# Remodeling a minibinder against a plant fatty acyl-CoA reductase

The target was a fatty acyl-CoA reductase from the plant order Lamiales, possibly just one domain of the enzyme. Its site consisted of a β-strand open to backbone pairing, flanked by largely hydrophobic helical surfaces and loops.

Target sequence: MNATTTNVAELPKTTNDSAGIGILNFFQGKNIFITGATGFLGKALVEKLLRSTAVGKIYVLIKAEDKAAAFDRLKTEIINSELFKCLKEEHGASYEAFVRERLIPVVGNICEPELGMNVDTANTIMNEVDVIIQSAANTTFDDRYDSLLEANVNGPQRLMRFAKRCNNLILIVHISTGMSSKYKYSISE

The starting minibinder, of 63 residues: MEVIVIIIPVDDEDAVDEILEIIEYEVEHPEERNVPYALGEGEYDEEELEKLYEIYKKFLEEF

Predicted complex (target, then binder):
Amino acid sequence: MNATTTNVAELPKTTNDSAGIGILNFFQGKNIFITGATGFLGKALVEKLLRSTAVGKIYVLIKAEDKAAAFDRLKTEIINSELFKCLKEEHGASYEAFVRERLIPVVGNICEPELGMNVDTANTIMNEVDVIIQSAANTTFDDRYDSLLEANVNGPQRLMRFAKRCNNLILIVHISTGMSSKYKYSISE
Amino acid sequence: MEVIVIIIPVDDEDAVDEILEIIEYEVEHPEERNVPYALGEGEYDEEELEKLYEIYKKFLEEF
């Protein structure tokens, strides 16, 4: 016995058989549109999806002036973050190609009509996306909402109007992070 | 075609595995719910959750 691994080969999450439909099988080949991915939890979720599933493309909504700036933010805040260190080490020299194939920066703003996207980009996502993940929370920084009304009412409504137009959509995950567990708000207009 | 909405209130960075487990469960057991949405376990502001719930419920009813 020359096992360099544990005496138990625990690899059930890599199976693609019907007995383990699990998260790996569900996400195989699925295209994802995610908001709030520069936040704590959003980055961690993207890393886990890339490391542990055979996901297709992940379209990442990023507040930026143009595509080049969105790509710079994607690189500095996500791809080269400490959280992605293990993924980077696993892929070695292939890392840049791996992430460039899968992480697609999308210029937009969760606080704007049509999420601030141009029409061609929005149409591409509407025709490709299977899963929408909303990971934005109430905060005054970057790709986040700046009020509880935006986070709890207007933001979700804007996202749902976009989602209604997505032709392949099967799943919406709304992640309510940190700020939502402690705040009260009024919806009086 | 039915869209599943999952609302998950989380407070910490270690919630990723819990999020994925909730998604896996809901994907694998659609027959266990009467509506096309689910609530994850956790602490949440009930008023916020009710607003989100009504927005997503209304969205799903328009499908």

The binder's first strand paired with target residues I170 to S176. Its first helix lay against target I23, F26, L45 and K48, and its second followed the target helix from N152 to K164. Each mutant was built on and compared with the best design so far, called the reference. All structures and effects on binding were computed, and none was tested experimentally.

## 1. I6Y, I7Q, E13R and E28D

Together, I6Y, I7Q, E13R and E28D appeared to impair predicted binding severely. In the starting design, binder I6 had rested on target L171 and paired its backbone with I172 and H174, while binder I7 lay against H174. The mutant could not be placed reliably. Disturbed packing along the strand was a plausible cause, though no replacement was isolated.

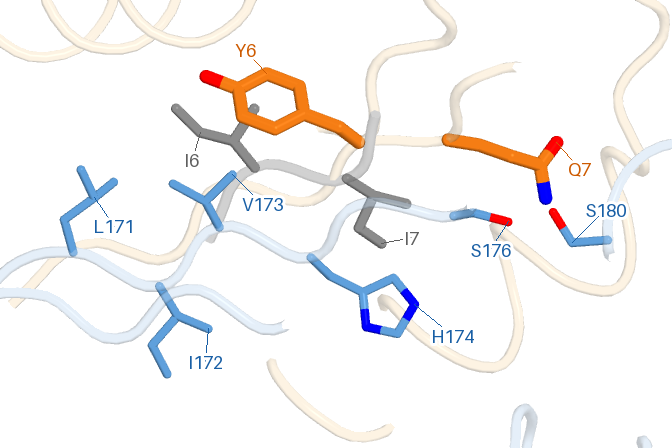
I6Y and I7Q, laid onto the earlier design's pose near target L171, I172 and H174, with old side chains gray, new ones orange and target residues blue. Each close-up shows one of several predicted models, with close polar atoms joined by dashes; the text counts only contacts that most of the models share.

## 2. I8F, D12K, I19Y and I23V

The mutant carrying I8F, D12K, I19Y and I23V was predicted to bind far less tightly than the reference. Binder I19 had contacted target L41 and I175, binder I23 had met target I23, F27 and V173, and binder I8 belonged to the paired strand. No dependable pose emerged, perhaps because this aliphatic cluster could not accommodate aromatic rings.

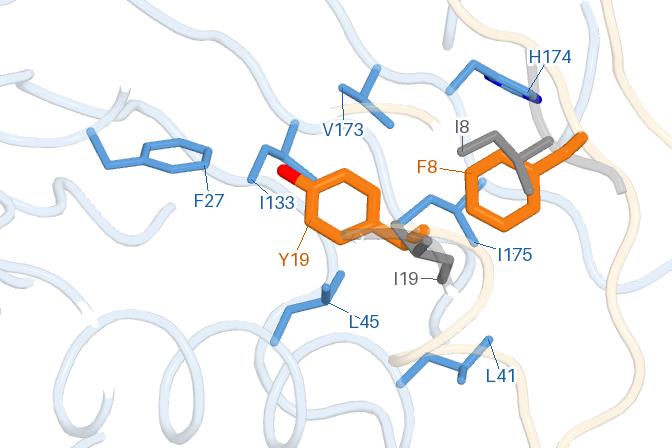
I8F and I19Y, with target L41, V173, H174 and I175.

## 3. D45F

Modeled next was D45F, which appeared to leave binding essentially unaffected. This binder loop aspartate had only grazed target S180 to K182. Phenylalanine settled against target G178 and M179 as the pose shifted, but the added nonpolar contact brought no clear benefit, and the starting design remained the reference.

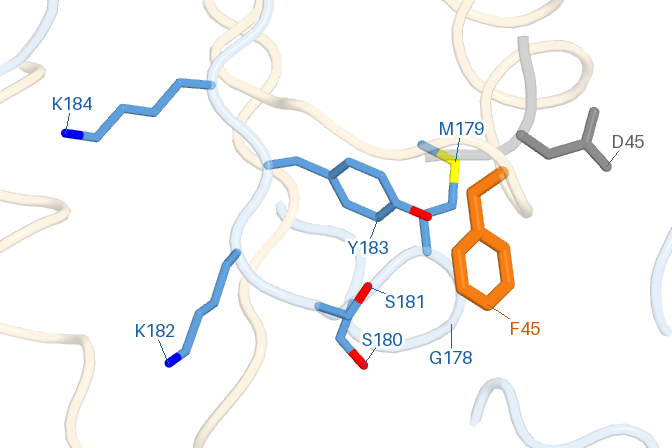
D45F beside target residues G178 to K184.

## 4. E13D and E48M

Introducing E13D and E48M improved predicted binding. On the binder's second helix, E48 had rested on target N152, whereas methionine also reached Y145, L148, L149 and M179. A flexible, uncharged side chain probably suited that hydrophobic pocket better than a carboxylate. However, the binder's loop residue D13 also settled onto target F40 and the pose shifted, so the credit could not be divided. Both replacements entered the reference.

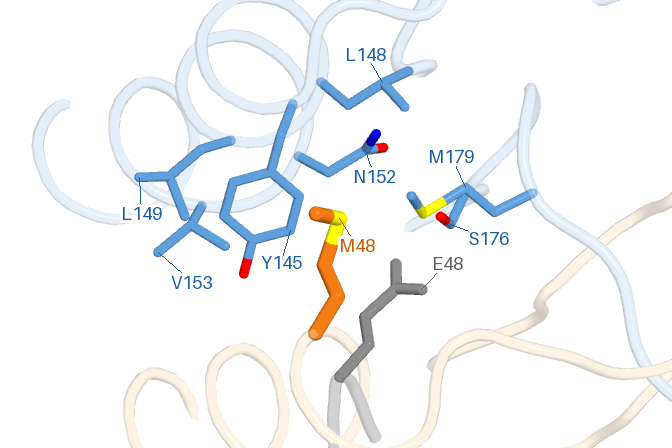
E48M among target Y145, L148, L149, N152 and M179.

## 5. V27F

When binding was computed for V27F, it came out weaker than for the reference. Valine and phenylalanine both contacted target F26 from the first helix, but binder M48 lost target Y145 and binder I55 lost target P156. The ring found no new partner, and its bulk may have disturbed the seating of the other helix.

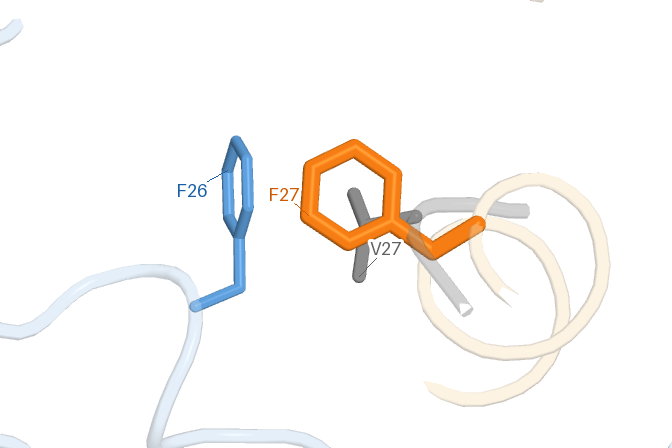
V27F next to target F26.

## 6. A38F

With A38F, predicted affinity was neither clearly gained nor lost. The alanine, in a binder loop, had touched target Y183, while phenylalanine merely brushed target V8 in a shifted pose. The ring apparently found little surface to bury against, and it was not retained.

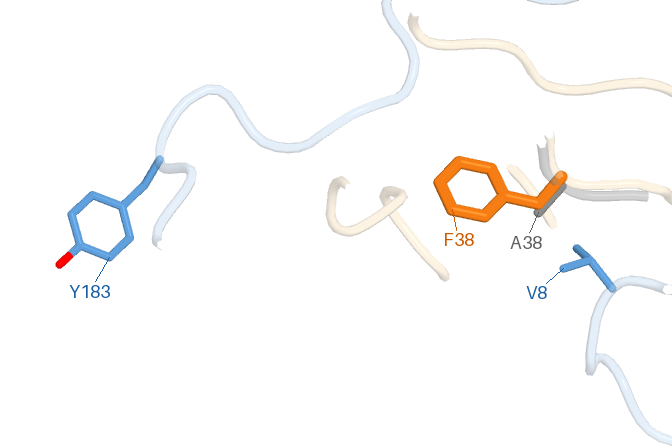
A38F with target V8 and Y183.

## 7. Y25L and E28L

Y25L with E28L appeared to weaken binding in the model. On the first helix, Y25 had lain against target P12 and T14, and leucine there held no lasting contact. Binder L28 sat closer to target G22 than the glutamate had. Aromatic rings stack well on proline, so losing the tyrosine may have outweighed that gain.

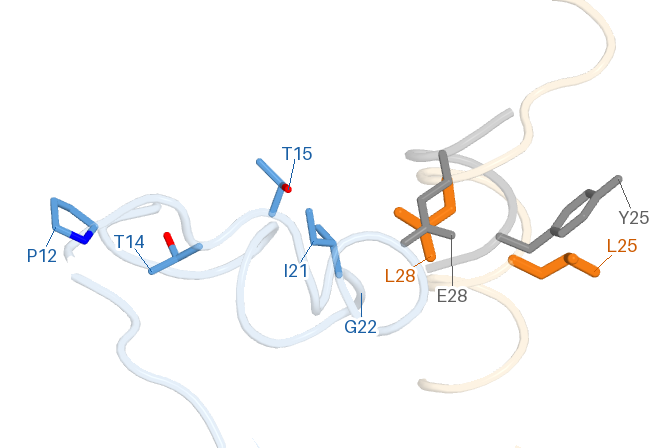
Y25L and E28L near target P12, T14, I21 and G22.

## 8. V27Y

Taken alone, V27Y was expected to bind less tightly than the reference. Tyrosine still met target F26, but the pose moved. Binder Y56 gained a hydrogen bond to target Q134, while binder Y44, M48 and K51 lost target M179, Y145 and V153, respectively. Both aromatics at position 27 had now cost distant contacts, suggesting that compact valine fitted better.

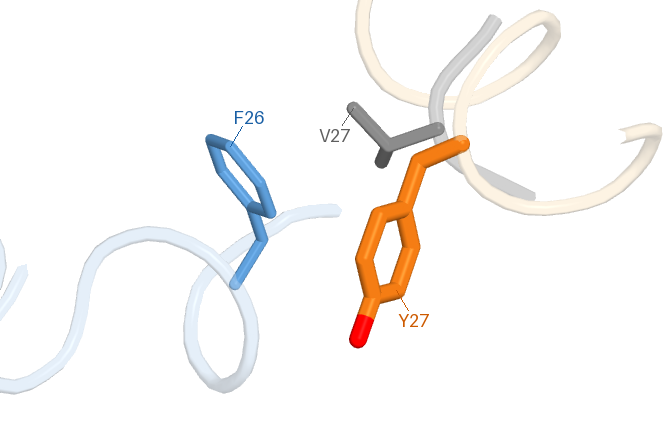
V27Y next to target F26.

## 9. P36V

The replacement modeled here was P36V, and it appeared to enhance binding. Proline, in the binder's second strand, had leaned on target Y185 and I187. Valine instead contacted target V8 and formed backbone hydrogen bonds with N7 and A9. Unlike proline, valine has an amide hydrogen to donate and favors β structure, which likely allowed this pairing. The mutant became the reference.

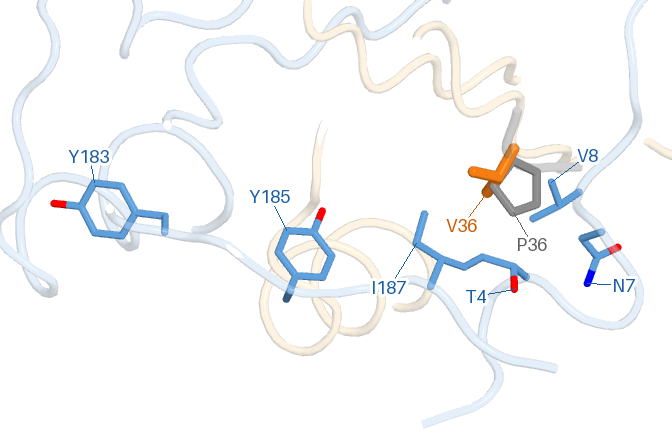
P36V with target N7, V8, Y185 and I187.

## 10. F63R

Introducing F63R produced no appreciable shift in predicted binding. The binder's last residue had only skimmed target K164, and arginine stayed similarly loose near A163, K164, C166 and L169. Neither side chain seemed to contribute much, and the reference was unchanged.

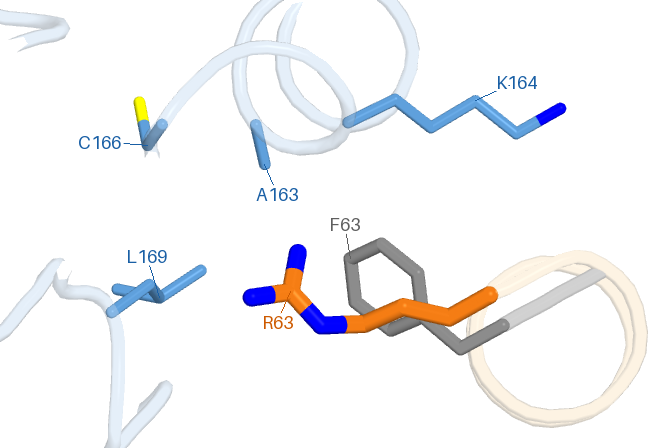
F63R near target A163, K164, C166 and L169.

## 11. I4A and V10S

For the I4A and V10S mutant, computed binding was far weaker than for the reference. Binder A4 preserved the backbone bonds to target I170 and I172 but no longer reached L171. Just past the strand, binder V10 had contacted target I175 and T177 and paired with the S176 backbone, whereas serine made only glancing contacts. Both replacements removed branched hydrophobic groups, suggesting that strand pairing needed side-chain support.

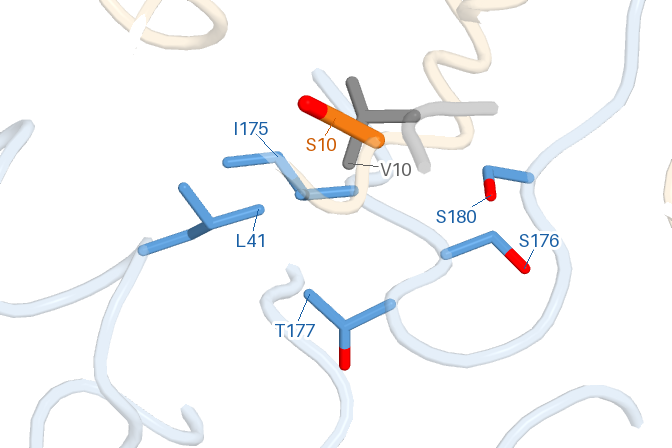
V10S near target L41, I175, S176 and T177.

## 12. E2Y, Y44M, E46H and K51L

As a result of E2Y, Y44M, E46H and K51L, predicted affinity fell. The first strand slipped in register: binder Y2 now paired with target I170 and I172, and binder I4 exchanged target I170 for H174. Binder M44 left target M179 and I187 for S180 and Y183. On the second helix, H46 lost the contact with target Y185, and L51 could not reproduce lysine's hydrogen bond to target Y145. Any of these changes might have contributed.

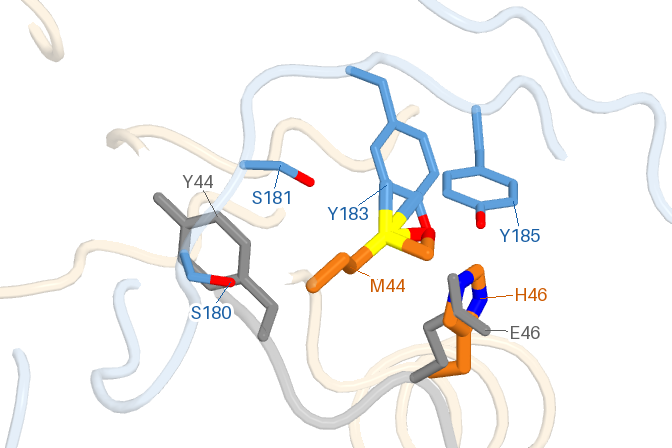
Y44M and E46H near target S180, Y183 and Y185, with the old binder laid onto the new pose.

## 13. V3I and Y56V

V3I with Y56V appeared to impair modeled binding greatly. From the second helix, Y56 had lain against target M160 and H174 while hydrogen bonding to Q134 and H174. Valine lost all of this and met target I187 in a shifted pose. In the binder's strand, I3 kept target L169 and I170 but lost I172, so either replacement could have mattered.

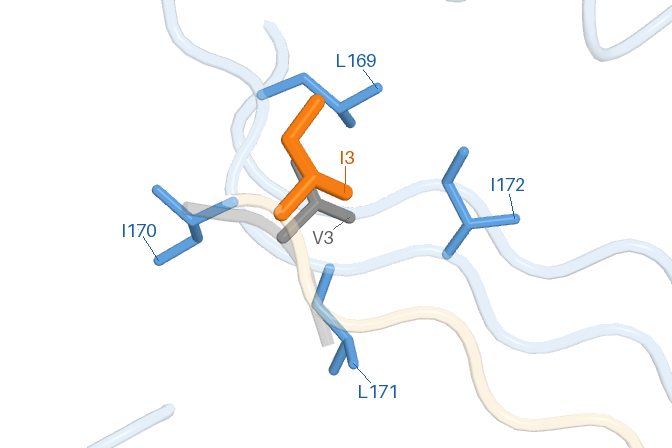
V3I beside target residues L169 to I172.

## 14. Y56L

On its own, Y56L was predicted to bind far less tightly than the reference. No reliable placement of the binder was found. Leucine is hydrophobic but lacks the flat ring and hydroxyl that tyrosine had presented to target Q134, M160 and H174, so nonpolar bulk alone seemed insufficient.

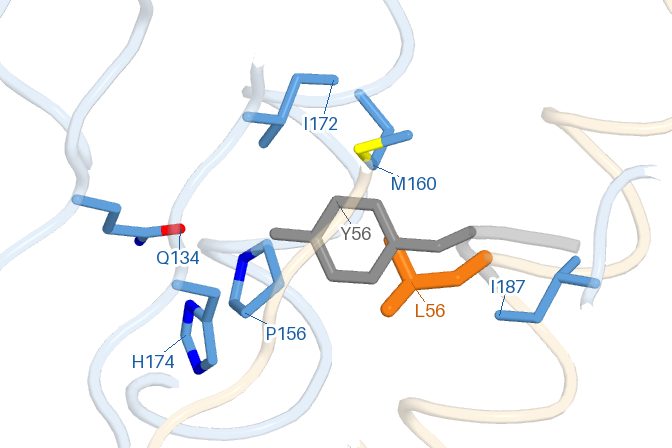
Y56L with target Q134, M160 and H174.

## 15. Y56N

Modeled in this case was Y56N, which appeared to impair binding. Asparagine can form hydrogen bonds, but it made no sustained target contact and was probably too short to reach tyrosine's partners. The contacts did not explain why it cost less than leucine. The reference kept Y56.

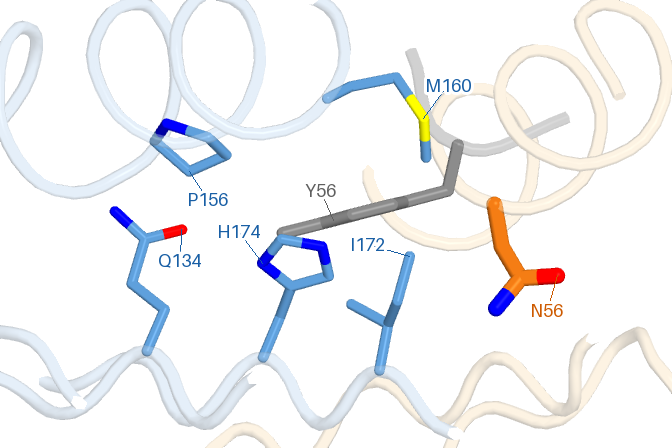
Y56N with target Q134, P156, M160 and H174.

## 16. E2P, E24D, N34V and F63R

Introducing E2P, E24D, N34V and F63R gave a large improvement in predicted binding. On the first helix, E24 had hydrogen bonded to the backbone of target G22. The shorter aspartate engaged the backbone of target G20, G22 and I23, plausibly capping the start of that helix, where exposed amides welcome a carboxylate.

Binder P2, V34 and R63 made little or no target contact, and F63R alone had been neutral. E24D thus offered the most visible explanation, but it was never isolated, and the others might have influenced the binder's own conformation. All four were kept.

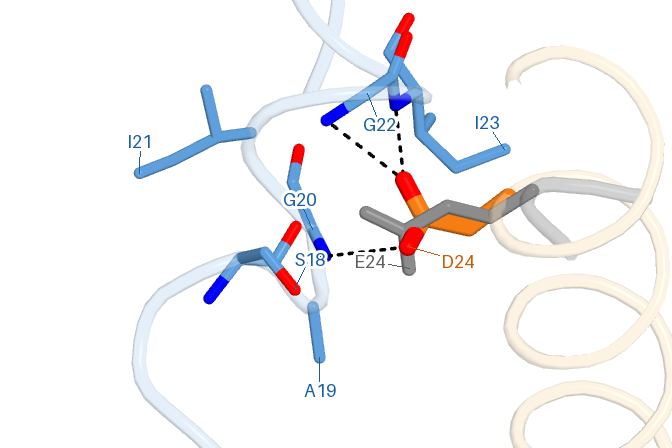
E24D beside target residues S18 to I23.

## What this target wants from a binder

The last mutant was the best overall, with predicted binding far better than at the start. It carried E2P, E13D, E24D, N34V, P36V, E48M and F63R.

Final sequence: MPVIVIIIPVDDDDAVDEILEIIDYEVEHPEERVVVYALGEGEYDEEMLEKLYEIYKKFLEER

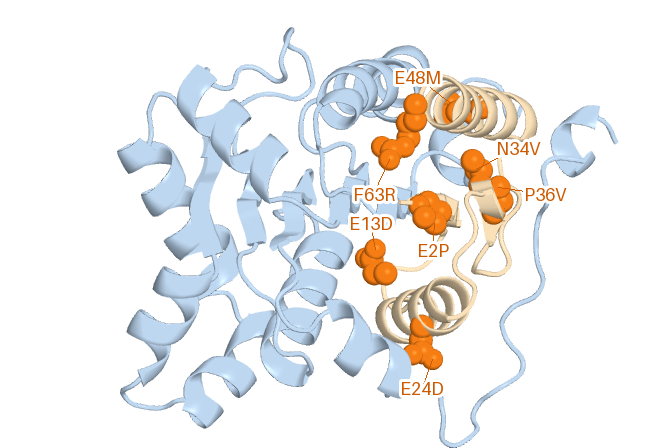
The final complex, with the target pale blue, the binder pale orange and side chains that differ from the start as orange spheres.

The predictions favored a binder strand paired along target I170 to S176, supported by branched hydrophobic residues at binder positions 4, 6, 8 and 10. They also favored valine over proline at binder position 36, pairing with target N7 to A9.

On the binder's first helix, the preferred design kept aliphatic I19 and I23, compact V27 and aromatic Y25, with D17 forming a salt bridge to target K48 and D24 facing the backbone around target G22. On the second, it placed methionine at position 48 in the pocket by target Y145 and L148, and F59 against target M160. Tyrosine at binder position 56, offering both a ring and a hydroxyl near target H174, outperformed every alternative tried.

The models argued most directly against replacing binder Y56 or putting an aromatic at position 27. Combined replacements also cautioned against crowding the aliphatic cluster with rings, trimming I4 and V10, or shifting the strand's register, while phenylalanine in the binder's loops at 38 or 45 brought no predicted gain.